# Designing a Minibinder Against Ribosome-Binding Factor A

The target is ribosome-binding factor A from Dehalococcoides.

Target sequence: MSRRVKKLNQLFRADISALLQKEVRDPRLDTLLSVNEVDVSEDMRHATVYVSHLAGDEHKDEILAALNAAAGFFRTEIAKKTDIRYMPVFNFIWDDTIERGVRLNTLIDRVTQHQPED

Starting binder sequence: SIEEILDELGVHNPFIRIQFRKILELGIIRGDKEAAKELIKEAMKVMPEYIKKILKELEEIIDNQ

A model of the two together, with the target as the first chain:
């Protein structure tokens, strides 16, 4: 992954997170919603935004519908702040990394927290 | 520093960042590169592709220490 793409990923993640906290008033989009990562395509036409919710995935369809309905708002507001020639189209998807990693977390904790006295 | 490494890797998910910090501490601070690399291999089996890209970079960092 190029340094330029990594910088854009970080920029968009921060800007989308800030807009969610400060500008978005949809009750489906509360403060427990997390923007975990942004993956900008190599041609910079699309950006996939990975989101999760601290309370779980019970309302993920409603959250994704709200986020994707607001995708134009995010694109427009970020375009005002940046000097990017083409703003990518944002697509929001659910981040299942935590679900995938539950068993792995147990292993990591066991290996890293091992104490000599045990 | 480990926090600088995590920033360069682009690890922003708090859940993943905590776990990768533990792997880095194991491999770099405690010096157990083999245990750290085994944890990375287990993570490779289950994580999404954008995380796998980061895991490959993490393994390289541990190998170069």

Nothing described here was made or tested in a laboratory: the structures are computed models, and every effect on binding is a prediction.

## 1. Lys52Arg

Lys52 sits in the binder's fourth helix, where it had no lasting contact with the target. The edit replaced it with arginine, which is also positively charged but has a bulkier head group.

The mutant is predicted to be neutral, so the starting design remained the current lead. Arg52 found no steady partner on the target either. Elsewhere, the binder's Phe15 lost its contact with the target's Asn105. The result probably reflects a conservative change at a position that takes little part in the interface.

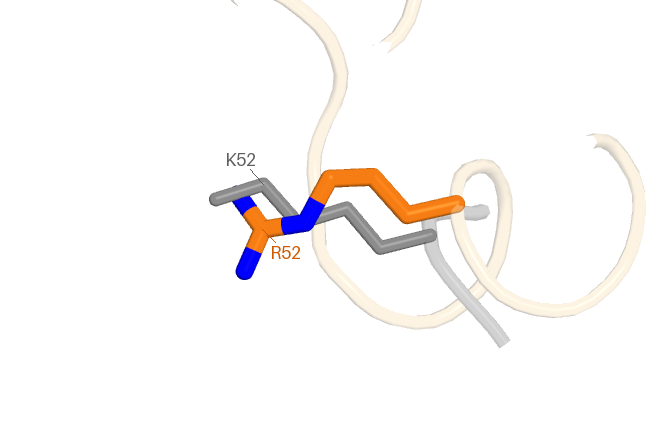
Close-up of Lys52Arg, with the old side chain in gray and the new one in orange; target residues would be blue, but none lies close enough to be drawn. Here and below, any dashes link polar atoms that lie close in one sampled model; the description keeps to bonds found in a majority of the models.

## 2. Leu26Asn

Leu26 lies in the binder's second helix, and its nonpolar side chain rested against the target's Thr112. The edit put asparagine there, a smaller and polar residue.

This mutant is predicted to impair binding, and the current lead was unchanged. The model gave no reliable placement for the mutant against the target, so new contacts cannot be described. A likely reason is that asparagine gives up the greasy surface that leucine offered.

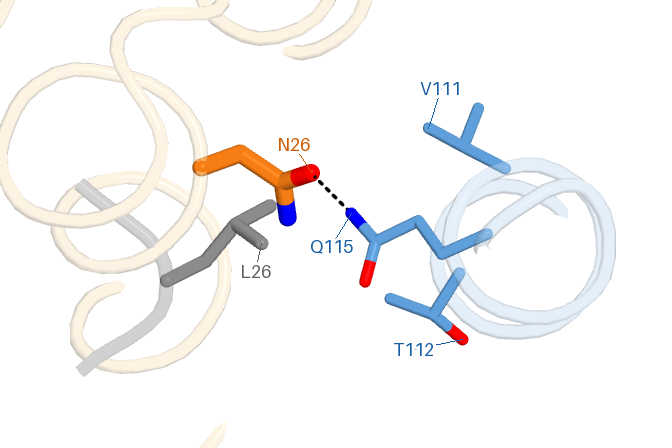
Close-up of Leu26Asn, with the target's Val111, Thr112 and Gln115.

## 3. Asn13Ser

Asn13 is in the loop before the second helix, and it made only marginal contact with the target's Asn36 and Asp95. The edit shortened it to serine.

In the prediction the mutant came out level with the current lead, which therefore stayed in place. Ser13 lay against the target's Glu37 and hydrogen-bonded to it through its own backbone. Phe15 also gained contact with the target's Thr97, but the binder's His12 lost its hydrogen bond to the target's Arg13. These gains and losses may have roughly cancelled.

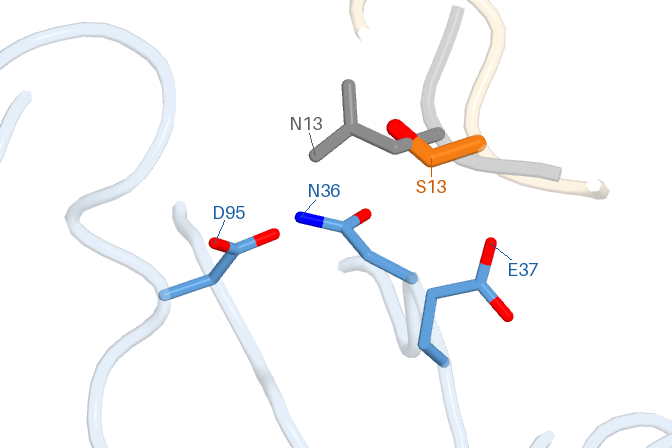
Close-up of Asn13Ser, with the target's Asn36, Glu37 and Asp95.

## 4. His12Arg

His12, in the same loop, lay against the target's Gln10 and Arg13 and hydrogen-bonded to Arg13. The edit introduced arginine, a longer side chain with a firm positive charge.

The mutant is predicted to improve binding, and it became the current lead. Arg12 formed a salt bridge with the target's Glu37 and a hydrogen bond to the backbone of Asn36, while still resting against Arg13, a residue of like charge. Farther away, the binder's Gln19 and Glu57 gained hydrogen bonds to the backbones of the target's Gly101 and Met1, and Met47 lost contact with Thr97. The attraction to Glu37 probably outweighs the crowding of two positive charges.

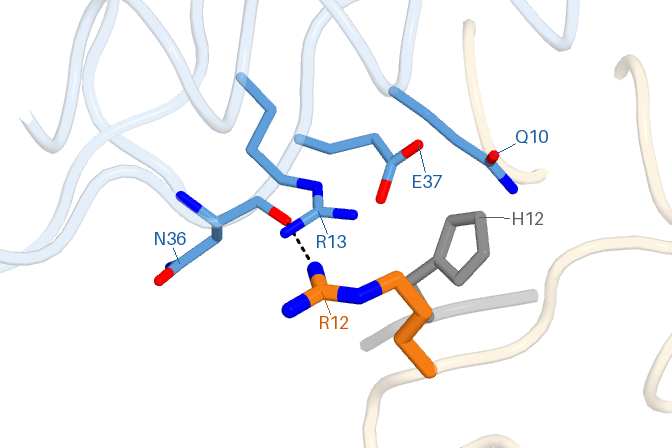
Close-up of His12Arg, with the target's Gln10, Arg13, Asn36 and Glu37.

## 5. Ala43Gly

Ala43 is in the binder's third helix, at the fringe of the interface, where it only grazed the target's Leu104. The edit removed its methyl group, leaving glycine.

The complex is predicted to be stabilized by this edit, and the mutant carrying both Arg12 and Gly43 became the current lead. Yet Gly43 grazed Leu104 just as Ala43 had. The contacts do not explain the gain, which is all the more notable because glycine usually weakens a helix.

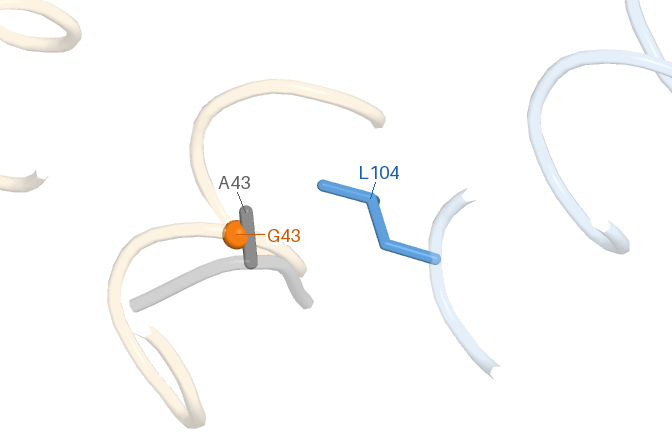
Close-up of Ala43Gly, with the target's Leu104.

## 6. Lys53Leu

Lys53, in the fourth helix, formed a salt bridge with the target's Asp39. The edit substituted leucine, similar in reach but without a charge.

The mutant is predicted to be strongly deleterious, and the current lead stood. Leu53 made no steady contact with the target, and the salt bridge between the binder's Glu57 and the target's Lys6 disappeared as well. An uncharged side chain cannot answer the negative charge of Asp39, which probably accounts for at least part of the loss.

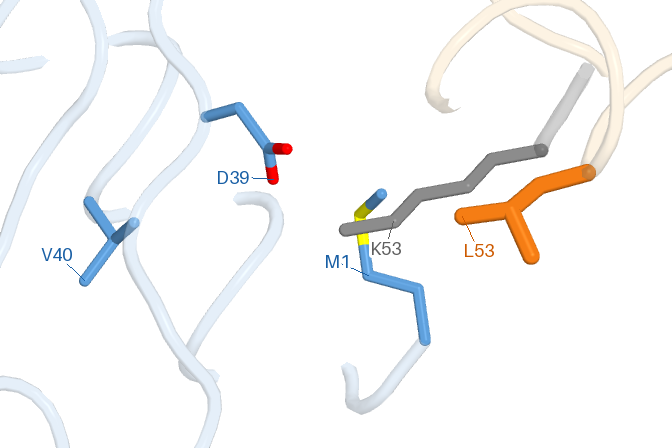
Close-up of Lys53Leu, with the target's Met1, Asp39 and Val40.

## 7. Pro48Gln

Pro48 occupies the loop leading into the fourth helix. Its compact, nonpolar ring lay against the target's Tyr50, Thr97 and Arg100. The edit exchanged it for glutamine, which is polar and flexible.

By a wide margin, the mutant is expected to be a weaker binder, and it was not carried forward. The modelled complex did not settle into a trustworthy arrangement, so Gln48 cannot be assigned contacts. The loss of proline's rigid, nonpolar surface is a plausible cause.

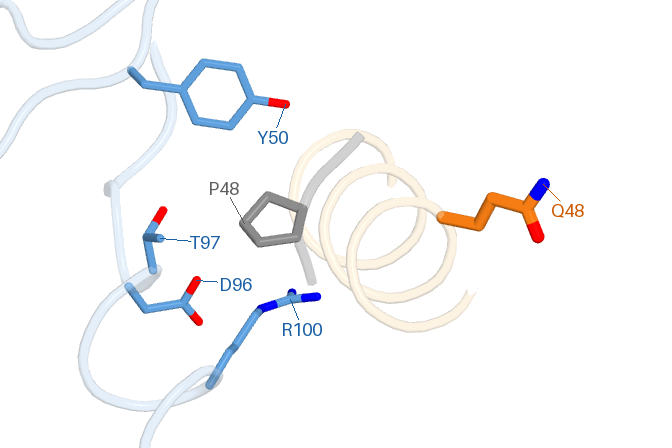
Close-up of Pro48Gln, with the mutant laid onto the earlier design's pose and the target's Tyr50, Asp96, Thr97 and Arg100 shown.

## 8. Arg12Ser

Position 12 was revisited. In the current lead, Arg12 touched the target's Arg13 and held a salt bridge with Glu37. The edit replaced it with serine, which is short and uncharged.

The mutant came out behind in the prediction, so Arg12 was retained. Ser12 still managed a hydrogen bond to Glu37, but it had no charge to offer and no longer rested against Arg13. The binder's Met47 also lost its contact with the target's Arg100. A hydrogen bond alone is probably a poor replacement for the salt bridge.

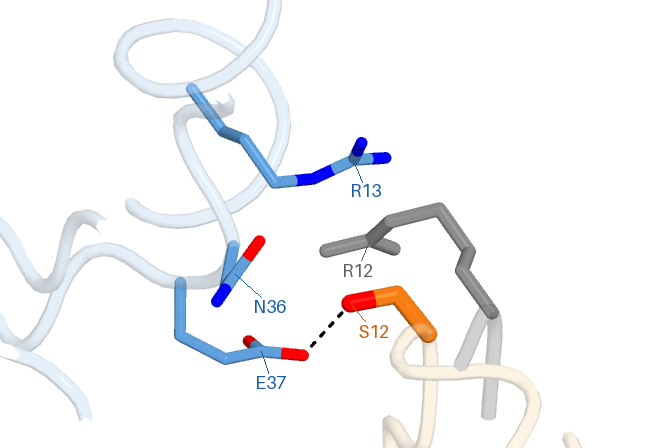
Close-up of Arg12Ser, with the target's Arg13, Asn36 and Glu37.

## 9. Lys22Arg

Lys22, in the second helix, lay along the target's Ile108 and formed a salt bridge with Asp109. The edit kept the positive charge but changed its carrier to arginine.

No real change in binding is predicted, and the current lead kept Lys22. Arg22 preserved both contacts and added a hydrogen bond to the target's Thr112. The shared charge probably explains why the two residues perform alike; the extra hydrogen bond brought no predicted advantage.

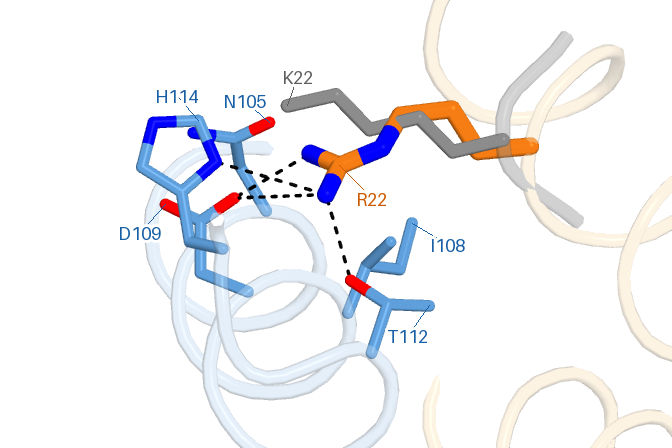
Close-up of Lys22Arg, with the target's Asn105, Ile108, Asp109, Thr112 and His114.

## 10. Ile23Trp

Ile23 is a nonpolar residue of the second helix that rested against the target's Ile108. The edit installed tryptophan, which is also largely nonpolar but far bulkier.

The mutant is predicted to impair binding severely, and it was set aside. No dependable placement of the complex emerged, leaving the contacts of Trp23 unknown. Since both residues are largely nonpolar, size is the likelier problem: the space beside Ile108 may not admit such a large ring system.

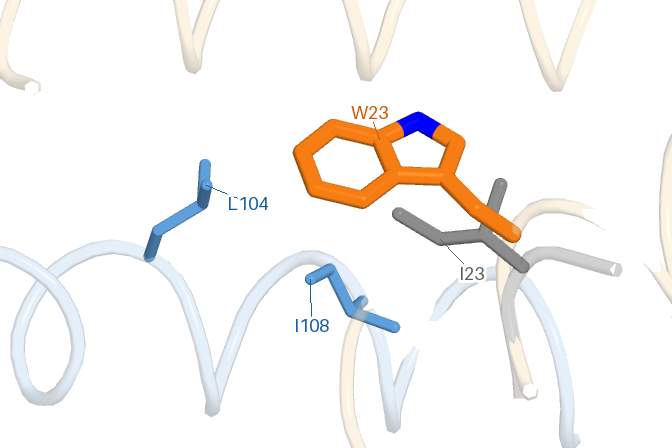
Close-up of Ile23Trp, with the target's Leu104 and Ile108.

## 11. Glu49Asp

Glu49, near the start of the fourth helix, had only slight contact with the target's Asp39 and Tyr50. The edit shortened the side chain by one carbon while keeping its negative charge.

The edit is predicted to be neutral, and the current lead was left as it was. Asp49 had the same slight contact with the same two residues. With the charge conserved and so little contact at stake, a small effect is unsurprising.

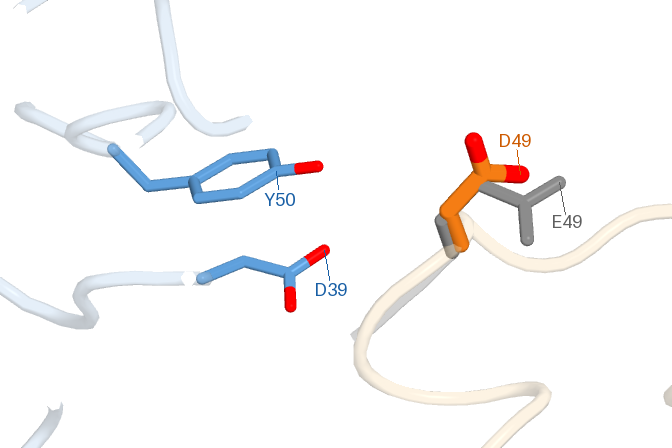
Close-up of Glu49Asp, with the target's Asp39 and Tyr50.

## 12. Arg12Asn

Arg12, still paired with the target's Glu37 and lying against Arg13, was next changed to asparagine, a polar residue without charge.

The mutant is expected to be a weaker binder than the current lead, which again kept Arg12. Asn12 touched both Arg13 and Glu37 and hydrogen-bonded to Glu37, so contact itself was not lacking. What it lacked was the positive charge, and that is the probable reason for the decline, as it was with serine.

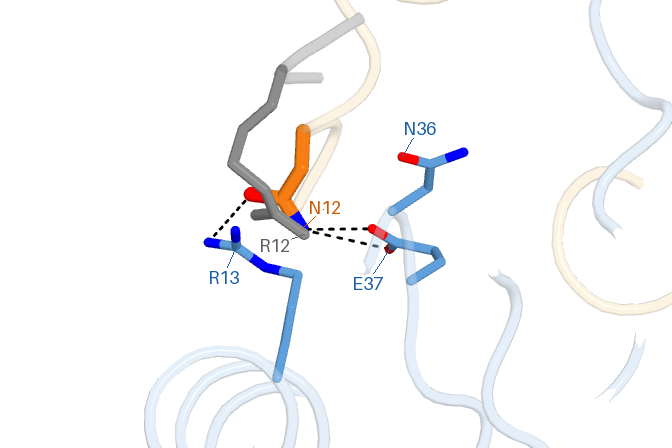
Close-up of Arg12Asn, with the target's Arg13, Asn36 and Glu37.

## 13. Val46Ile

Val46 is near the end of the third helix, where its backbone hydrogen-bonded to the target's Arg100. The edit to isoleucine added one carbon to the nonpolar side chain.

The mutant came out ahead in the prediction and became the current lead, now with Arg12, Gly43 and Ile46. The backbone hydrogen bond remained, and the Ile46 side chain now lay against the target's Arg100 and Arg103. The slightly larger nonpolar surface probably helps by covering more of the target.

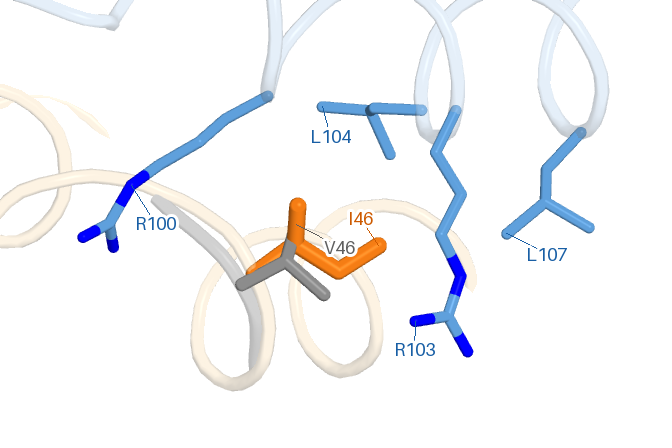
Close-up of Val46Ile, with the target's Arg100, Arg103, Leu104 and Leu107.

## 14. Tyr50Trp

The binder's Tyr50, in the fourth helix, lay against the target's Glu37, Asp39 and its own Tyr50, and hydrogen-bonded to Thr97. The edit kept an aromatic residue but made it a larger one, tryptophan, without tyrosine's hydroxyl group.

The complex is predicted to be greatly destabilized, and the current lead did not change. Trp50 still touched Glu37 and the target's Tyr50, but lost contact with Asp39 and the hydrogen bond to Thr97. The binder's Arg12 also lost its salt bridge with Glu37, and Lys53 no longer rested against Asp39. Aromaticity alone evidently does not suffice in the model; the extra bulk and missing hydroxyl are likely contributors.

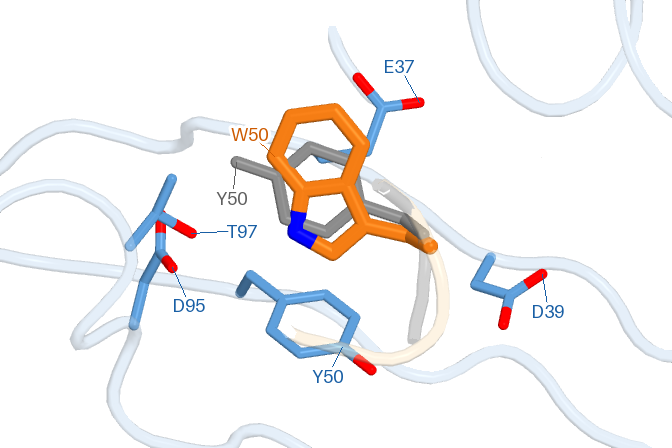
Close-up of Tyr50Trp, with the target's Glu37, Asp39, Tyr50, Asp95 and Thr97.

## 15. Arg12Glu

Arg12, with its salt bridge to the target's Glu37 and its contact with Arg13, was replaced by glutamate, which reverses the charge.

This edit is predicted to be highly deleterious, and Arg12 stayed in the current lead. Glu12 formed a salt bridge with Arg13 but now sat near Glu37, a residue of like charge. Lys53 also lost its contact against Asp39. Repulsion from Glu37 probably costs more than the new pairing with Arg13 returns.

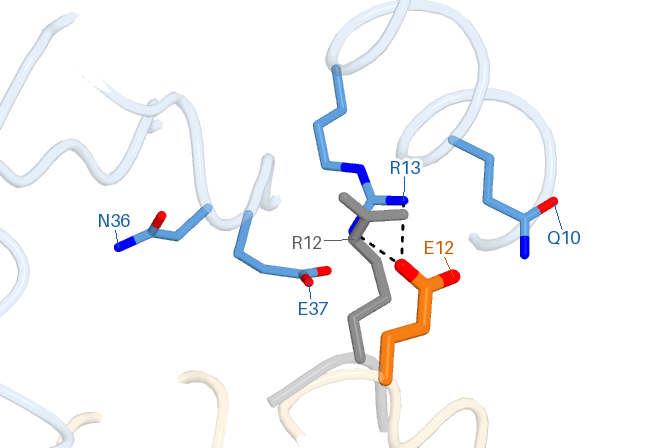
Close-up of Arg12Glu, with the target's Gln10, Arg13, Asn36 and Glu37.

## 16. Glu57Ala

Glu57, in the fourth helix, formed a salt bridge with the target's Lys6. The edit cut it back to alanine, removing both charge and length.

The mutant is predicted to impair binding, so the current lead kept Glu57. Ala57 made no steady contact with the target. Gln19 gained contact with Gly101, while Lys53 ceased to rest against Asp39. The lost salt bridge is the most direct explanation.

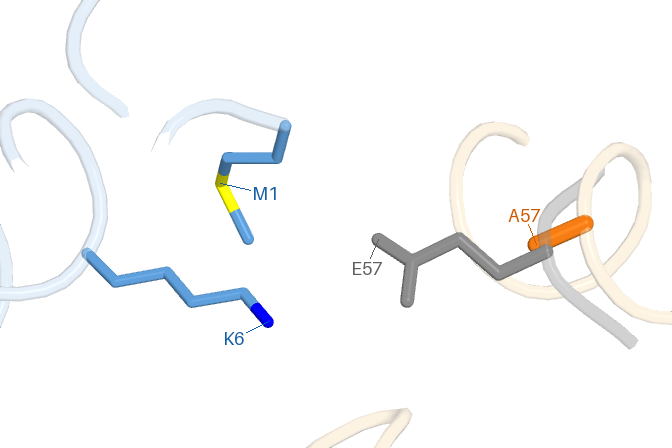
Close-up of Glu57Ala, with the target's Met1 and Lys6.

## The final design

The overall best is the mutant His12Arg/Ala43Gly/Val46Ile, which is predicted to bind far better than the starting design.

Final binder sequence: SIEEILDELGVRNPFIRIQFRKILELGIIRGDKEAAKELIKEGMKIMPEYIKKILKELEEIIDNQ

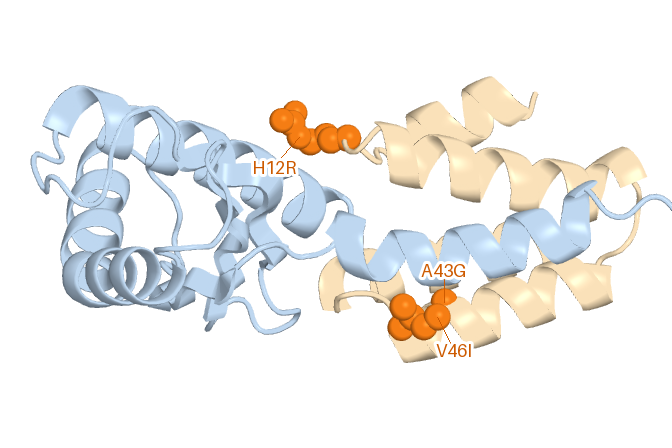
The whole final complex, with the target in pale blue, the binder in pale orange and the side chains that differ from the start as orange spheres.

## What this target wants from a binder

The predictions favor a binder that matches charges around a nonpolar core. At position 12, near the target's Glu37, they favor arginine: serine and asparagine fell behind, and glutamate fell much further. Position 22 wants a positive charge facing Asp109, and lysine and arginine serve equally well. Lys53 opposite Asp39 and Glu57 opposite Lys6 also appear important, though each was tested with only one replacement, and both of those disturbed contacts elsewhere.

Nonpolar side chains suit the stretch around the target's Ile108 and Thr112, but size matters: leucine is favored over asparagine at position 26, and isoleucine over tryptophan at 23. Isoleucine at 46 is favored over valine, beside Arg100 and Arg103. Phe15, Ile16 and Leu39 add nonpolar contacts in the final model, although no edit tested them. Pro48 and Tyr50 look hard to replace around Thr97, at least with glutamine and tryptophan respectively.

Glycine at 43 is favored over alanine for reasons the contacts do not reveal, so it is weak ground for a general rule. Positions 13, 49 and 52 tolerated the single conservative edit tried at each. What the predictions advise against is placing negative charge beside Glu37, removing charges that pair with the target, and forcing bulky rings into places already filled by a smaller side chain.